The binder in this run covers a surface of osmotin, a thaumatin-like protein from Pleurotus ostreatus, where largely hydrophobic strand residues lie beside glycine-rich loops and an acidic tail. It is a 64-residue minibinder, and each candidate adds substitutions to the parent, the best design so far. All structures and binding outcomes here come from computation, not measurement.

Target sequence: MQFSLKLLAIAFAIFPSALADRTFVININNDCPSDVPLFINAAFDSIIPRGAGVTKTFPENFSGLIYSTANGGLGTGRLVTSAGFHLEDDYYYILKDETHFNMGVTVSPQAAAANGFCPKLSCETADCTGVFPLSQQPLSFPPPGDSPPAPPLAECPGANSGFTVTFCPTQAFPPDADI

Starting binder: MSLYEVLALVPAYPAFETEEDLKKGKKIAVKFAKENPDEKDKEKFIKELKKELKKNGVKFMDLQ

Co-folded model of the target and the binder:
């Protein structure tokens, strides 16, 4: 009895598991008393009607600012309060121009806060705390570790795949001295 | 159109490029509101405002 050596080299094609890149869903709500323009990294995106929202999908390599120019802001991201993201490391923050407070902003991860991770960020007044001033805008980010990053930087690691940004959480614009 | 309504609309539709353009644009918009207190056609008001901004050399991104 002859063992047939015609083992079909059934190439077990090693099918590498396709590792999908992470994507994030950011819901942007306009609670302001007017329609507002949405900007992303100095690019106009759309007008968000009063009381409405938009949903944006970002790759994990997105790093930048989400803001509105309503109530005396500039399209360049000056004179606004911004939601900031560095999604590769699950980082988020609020950036506030210390020369003009155009509107309040909140940033909430979809995952629940735990152990100093995934906090809701809020800047609802001109003298709010827990924010980066524009003069200290982060240009680089620390590598993530086992502890939350130093405030005002926040991190929502693990299974979090989304955030909610709210413009005008108080449903009003702050006073404009030029009125 | 009321002054409150104008000041909410102006920043929402023209995105000014510089602080100087913003200051000029606000002044022009306030003047337009005071001159047209009964105007209720928001689209017409914004169209006419953009014409006046361009005429005065105010730089803005046209958010249409």
């Amino acid at each position: 009895m002859q063992f047939s050596l015609k083992l079909l080299a059934i190439a077990f094609a090693i099918f590498p598991s396709a590792l999908a890149d992470r994507t994030f869903v950011i819901n942007i709500n306009n609670d302001c008393p007017s329609d507002v323009p949405l900007f992303i990294n100095a690019a106009f995106d759309s007008i968000i009607p009063r009381g409405a929202g938009v949903t944006k999908t970002f790759p994990e390599n997105f790093s930048g600012l989400i803001y509105s120019t309503a109530n005396g802001g500039l399209g360049t991201g000056r004179l606004v309060t911004s939601a900031g993201f560095h999604l590769e490391d699950d980082y988020y923050y609020i950036l506030k121009d210390e020369t003009h407070f155009n509107m309040g902003v909140t940033v909430s991860p979809q995952a629940a806060a735990a152990n100093g991770f995934c906090p809701k960020l809020s800047c609802e007044t001109a003298d709010c705390t827990g924010v980066f001033p524009l003069s200290q805008q982060p240009l680089s980010f620390p590598p993530p570790g086992d502890s939350p990053p130093a405030p005002p930087l926040a991190e929502c690691p693990g299974a979090n795949s989304g955030f909610t940004v709210t413009f005008c959480p108080t449903q009003a614009f702050p006073p404009d001295a030029d009125i | 159109m009321s002054l409150y309504e104008v000041l909410a609309l102006v920043p929402a539709y023209p995105a000014f490029e510089t602080e100087e353009d913003l200051k000029k644009g606000k002044k022009i918009a306030v003047k337009f509101a005071k001159e047209n207190p009964d105007e209720k056609d928001k689209e017409k008001f914004i169209k006419e405002l953009k014409k006046e901004l361009k005429k005065n050399g105010v730089k803005f991104m046209d958010l249409q």

At the start, the binder's first helix lies against the target's loops and tail, and its second helix reaches target G72, L74, L79, D176 and D178. Two binder loop segments meet the strands around target F39.

## Candidate 1: Y13D and L63H

Binder Y13, in the first helix, hydrogen-bonds to target D35, while L63, near the C-terminus, rests on target P37, F39, F44 and I47. With Y13D and L63H the candidate ranks lower, and no reliable bound structure emerges. Either could be responsible: aspartate puts like charges together, and histidine brings polar atoms to a hydrophobic patch.

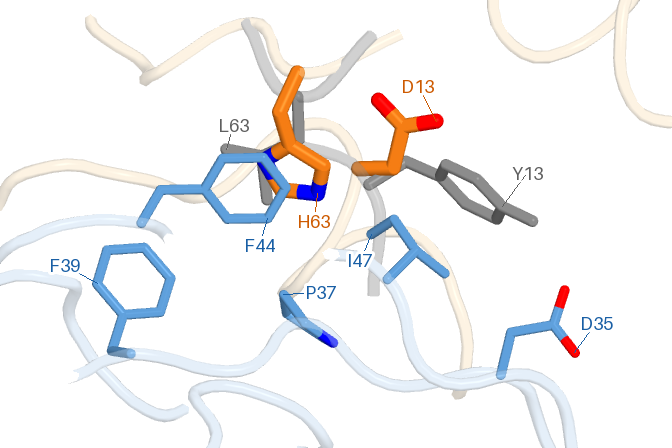
Y13D and L63H, overlaid on the parent's pose near target D35, P37, F39, F44 and I47, with old side chains gray, new ones orange and target residues blue. These views use one predicted model apiece and draw its polar contacts as dashes; the discussion ignores those that don't recur across predictions.

## Candidate 2: A12S and K26S

A12S changes a first-helix alanine that grazes target D35, V36, P37 and I47. K26S replaces a second-helix lysine that forms salt bridges with target D176 and D178. The pair is expected to give a weaker binder, and its placement is uncertain. Losing the charge pairing is a plausible cause, though a hydroxyl beside nonpolar residues may also cost something.

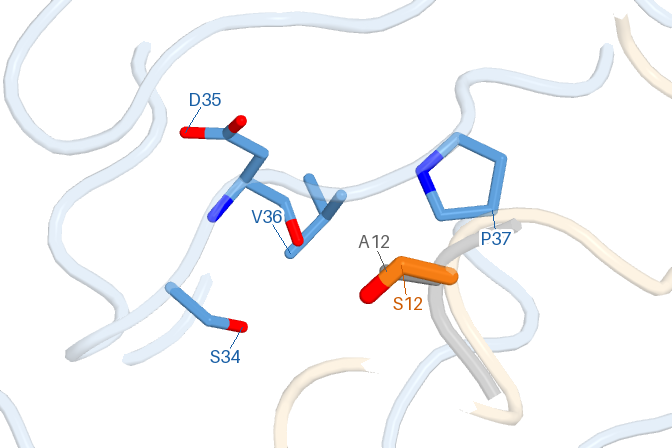
A12S, overlaid on the parent's pose beside target S34, D35, V36 and P37.

## Candidate 3: F16T and E19L

In the loop between the binder's helices, F16 brushes target L74 and G75, and just beyond it E19 lies against target L79. F16T with E19L ranks below the parent, without a dependable pose. Leucine might seem a natural partner for L79, but glutamate could be stabilizing the start of the second helix, and threonine removes much of the loop's bulk.

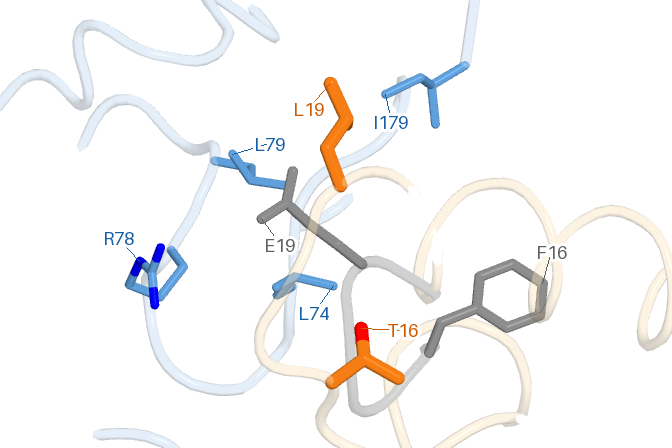
E19L and F16T near target L74, R78, L79 and I179.

## Candidate 4: F16Y and K26I

F16Y adds a hydroxyl to the ring near target L74 and G75, and K26I replaces the lysine paired with target D176 and D178. The expectation is a weaker binder, with no well-defined complex. Isoleucine cannot form salt bridges, so suspicion falls on position 26, although neither substitution is tested alone.

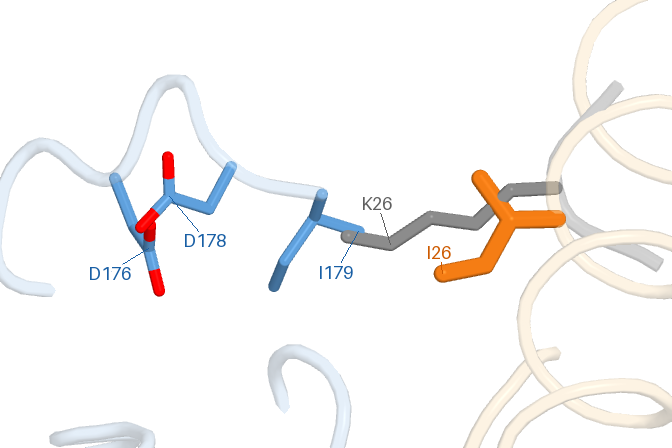
K26I beside target D176, D178 and I179.

## Candidate 5: Y4F and A12L

Both Y4F and A12L fall in the first helix, where Y4 has no consistent partner and A12 just reaches target D35, V36, P37 and I47. The ranking hardly moves. F4 now meets target P33, L12 packs against all four of alanine's neighbors, and binder P11 gains target T69, but binder A15 loses target F39. The gains and the loss may cancel.

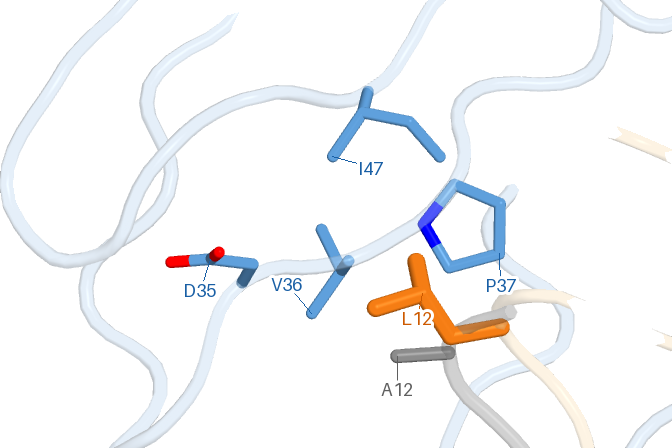
A12L among target D35, V36, P37 and I47.

## Candidate 6: A15S and F16M

A15S and F16M alter adjacent loop residues, an alanine resting on target F39 and the phenylalanine skimming target L74 and G75. This candidate ranks about level with the parent. S15 trades its packing for a hydrogen bond to target T69, and M16 only brushes L74. The exchange looks roughly even, and an aromatic ring appears dispensable at position 16.

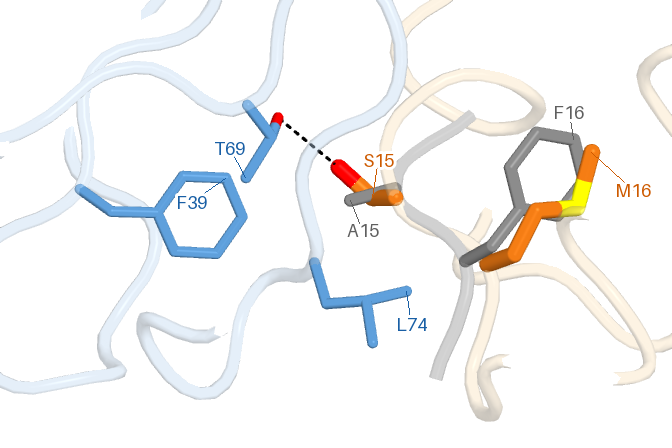
A15S and F16M with target F39, T69 and L74.

## Candidate 7: A12V

A12V on its own enlarges the alanine that lightly touches target D35, V36, P37 and I47. It is expected to bind about as well as the parent. Valine fits more closely against all four, yet binder A15 again loses target F39. As with leucine, filling this space seems to ease the neighboring loop away.

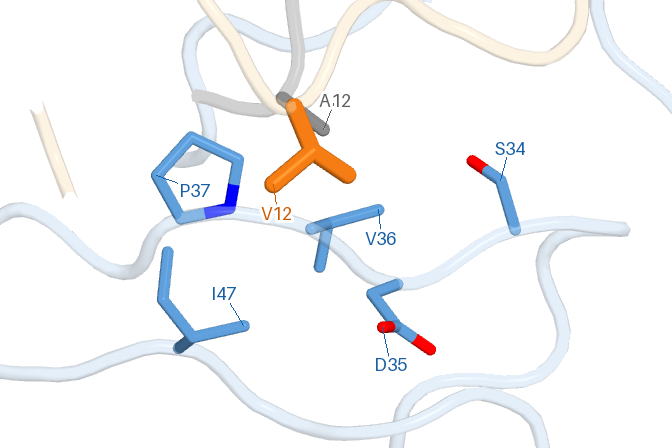
A12V beside target S34, D35, V36, P37 and I47.

## Candidate 8: A12F and M61I

A12F puts a ring at that same lightly engaged site, and M61I replaces a C-terminal loop methionine lying on target F39. Together they rank lower, and the binder cannot be placed with confidence. Phenylalanine may exceed the room that valine and leucine found, or isoleucine's branch close to the backbone may fit poorly against F39.

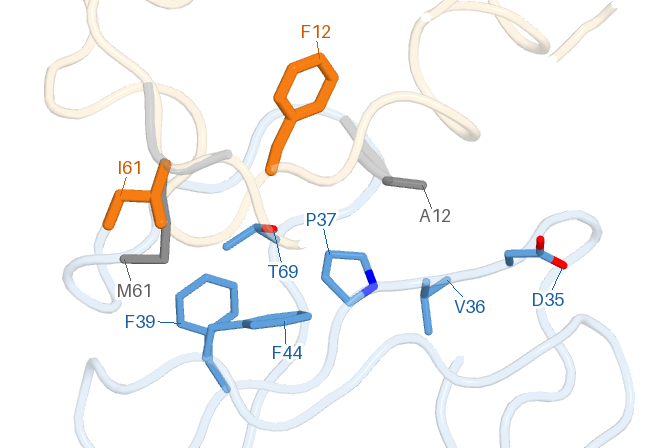
A12F and M61I, overlaid on the parent's pose near target D35, V36, P37, F39, F44 and T69.

## Candidate 9: F16Y and L22I

F16Y returns at the edge of target L74 and G75, now with L22I at a second-helix leucine that covers target G72 and L74. The rank is essentially unchanged. I22 keeps both contacts and Y16 grazes L74, while binder Y13 gains target I47 and binder K26 loses target D178. Since tyrosine is tolerated here, K26I becomes the likelier problem in candidate 4.

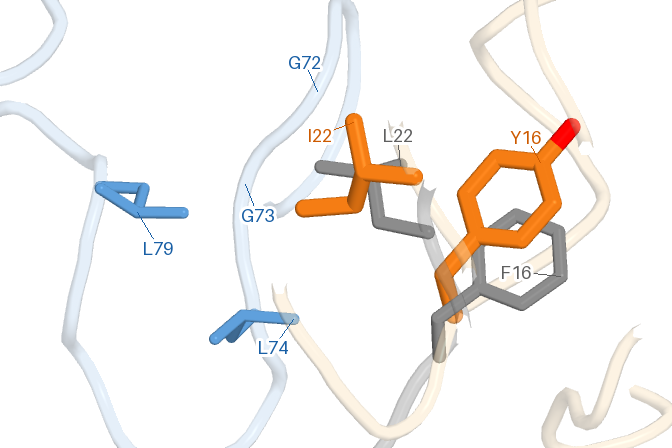
L22I and F16Y near target G72, G73, L74 and L79.

## Candidate 10: P14F and M61L

P14F replaces a loop proline with no lasting target contact, and M61L changes the methionine on target F39. The result is expected to be a far stronger binder, and it becomes the parent. The contacts do not explain why: F14 has no steady partner, L61 still lies on F39, and binder K26 gives up its bridge to target D178. Removing proline may let the loop settle, or leucine may fit better than flexible methionine, but the two effects cannot be separated.

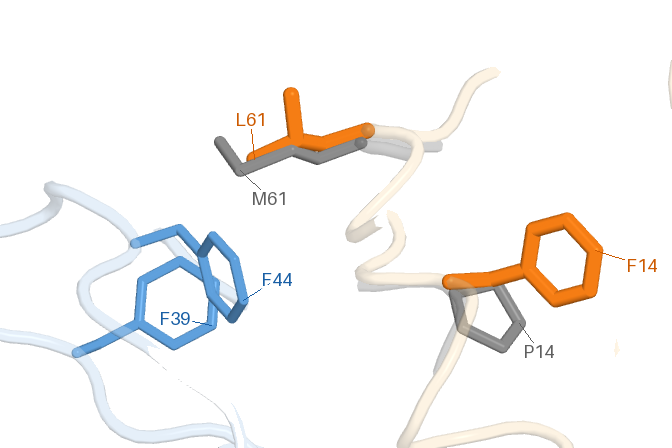
M61L and P14F with target F39 and F44.

## Candidate 11: A15L

A15L lengthens the small loop side chain that sits on target F39. The candidate ranks far lower and has no trustworthy pose. Serine was accepted here in the earlier parent, which suggests that space is the limit and that leucine crowds the loop off the target.

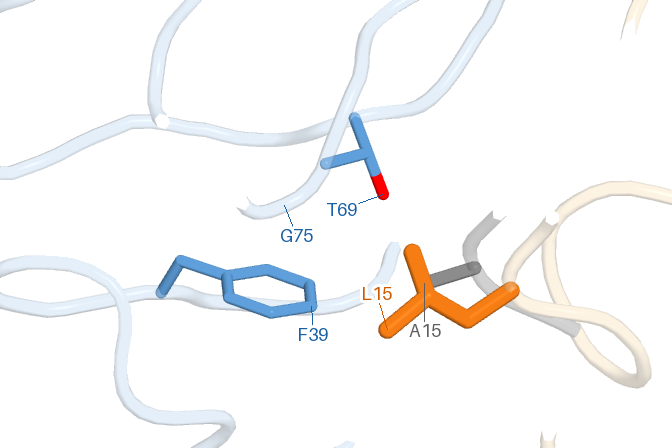
A15L near target F39, T69 and G75.

## Candidate 12: Y4L and L7M

In this parent's first helix, Y4 just touches target P33 and L7 leans on target I179. Y4L with L7M leaves the rank much as it was. L4 finds no consistent partner, and M7 retains I179. Position 7 apparently accepts either hydrophobic chain, and the tyrosine seems to contribute little.

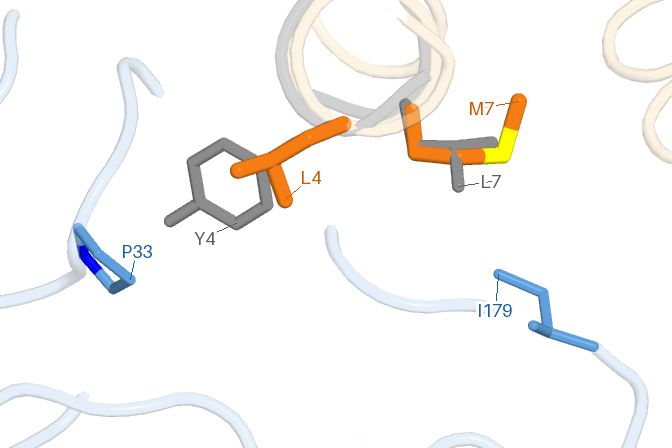
L7M and Y4L with target P33 and I179.

## Candidate 13: L22Q

L22Q puts an amide in place of the leucine covering target G72 and L74. A much weaker binder is expected. Q22 keeps both contacts and even hydrogen-bonds to the backbone of G72, while binder P11 loses target A70. Given that isoleucine was tolerated, the site probably needs hydrophobic character, and one hydrogen bond may not repay the cost of taking an amide out of water.

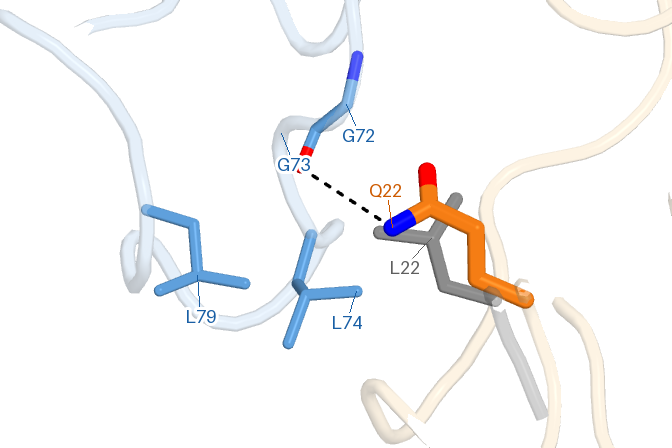
L22Q against target G72, G73, L74 and L79.

## Candidate 14: T18F and K26F

T18F changes a loop threonine at the fringe of target L74. K26F replaces the lysine, which now pairs with target D176 and lies along I179. This candidate falls far below the parent in rank, with its binding position unresolved. All three replacements of K26 have ranked lower, which points to a need for positive charge, though each came with a second substitution.

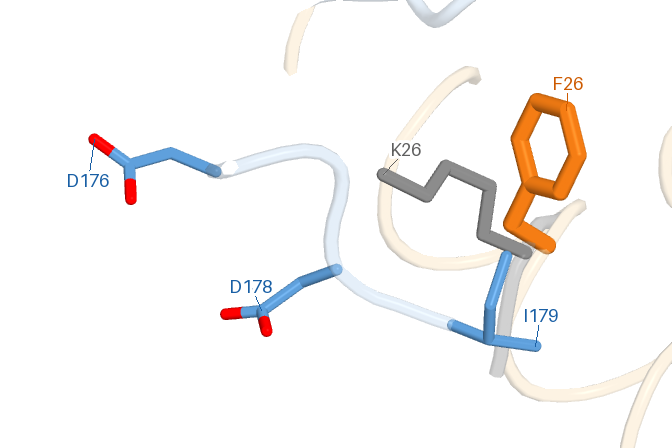
K26F beside target D176, D178 and I179.

## Candidate 15: Y4E and A8K

Y4E and A8K place opposite charges a turn apart in the first helix, where Y4 grazes target P33 and A8 grazes target S34. The candidate ranks higher, and both substitutions are carried forward. K8 packs against S34, while E4 has no stable target contact. Lysine's reach may help, and the pair could also steady the helix, so neither takes the credit alone.

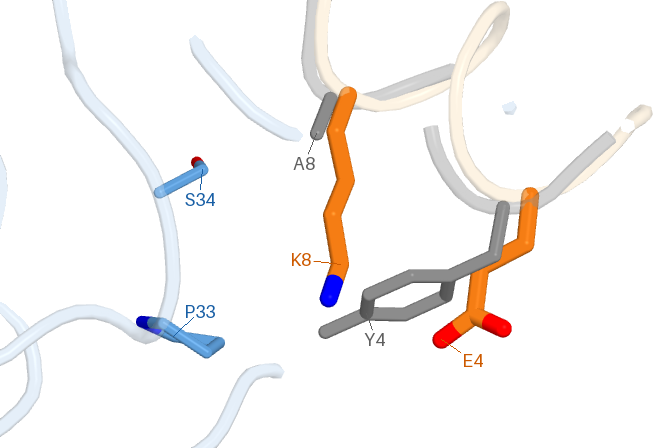
A8K and Y4E near target P33 and S34.

## Candidate 16: E17Y

E17Y replaces a loop glutamate in marginal contact with target L74 and T76. The candidate is expected to be a stronger binder and takes over as parent. Y17 packs against target F39, G75 and T76 and hydrogen-bonds to the backbone of target A42. The gain probably comes from a ring that spans strand and loop while its hydroxyl finds a partner.

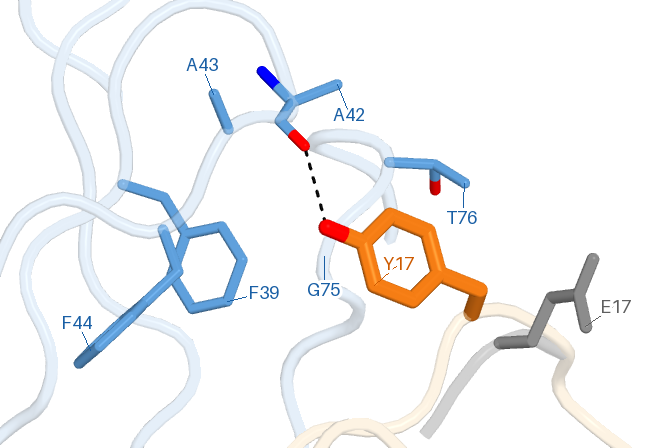
E17Y among target F39, A42, A43, F44, G75 and T76.

## Candidate 17: A12G

A12G removes the methyl group that now lightly touches target D35 and I47. It ranks lower than the parent. G12 retains only a faint contact with I47, and glycine's flexibility probably loosens the helix as well.

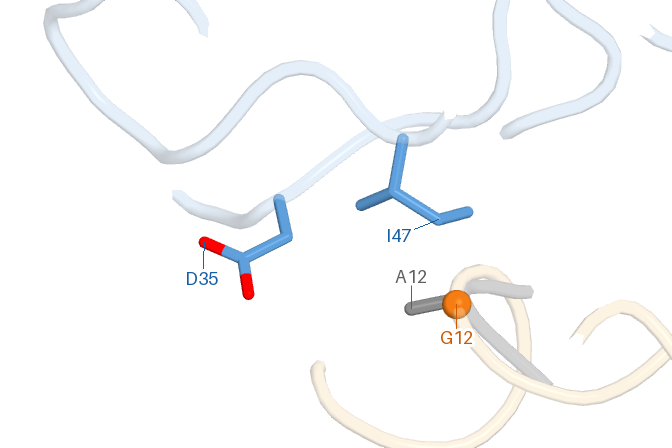
A12G beside target D35 and I47.

## The resulting design

Candidate 16 is the best overall, carrying Y4E, A8K, P14F, E17Y and M61L. It ranks far higher than the starting design, and its interface is predicted with confidence.

Final binder: MSLEEVLKLVPAYFAFYTEEDLKKGKKIAVKFAKENPDEKDKEKFIKELKKELKKNGVKFLDLQ

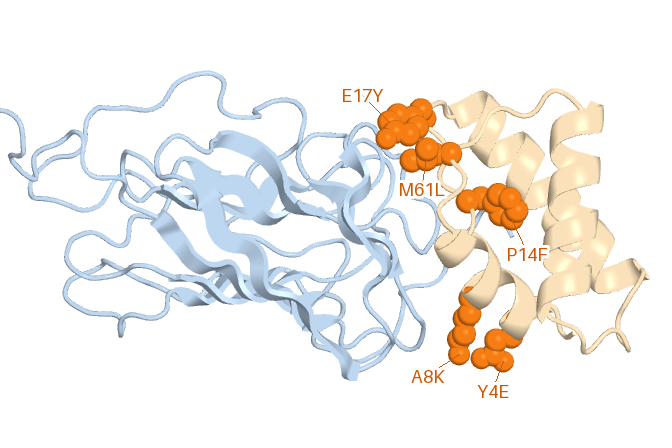
The whole final complex, with the target pale blue, the binder pale orange and side chains that differ from the start as orange spheres.

The predictions favor hydrophobic cover for the target's strands, with binder L61 on F39 and F44, and binder L63 on P37, F44 and I47. The largest gain comes with L61 and F14 together. In the binder's central loop, they favor a small residue at 15 and tyrosine at 17, reaching target F39 and the A42 backbone, while the F16 backbone hydrogen-bonds to target G75.

On the binder's helices, position 22 suits leucine or isoleucine over target G72 and L74, and position 7 suits leucine or methionine on target I179. K26 is worth keeping opposite target D176, as is the E4 and K8 pair, with the lysine on target P33 and S34. Binder P11 and E19 complete the interface at target A70 and L79. Alanine suffices at 12, where valine or leucine adds contact without raising the rank.

The predictions argue most directly against leucine at binder position 15, glutamine at 22 and glycine at 12. Less certainly, because these substitutions came in pairs, they discourage removing the charge at 26, a large ring at 12 and a polar side chain at 63.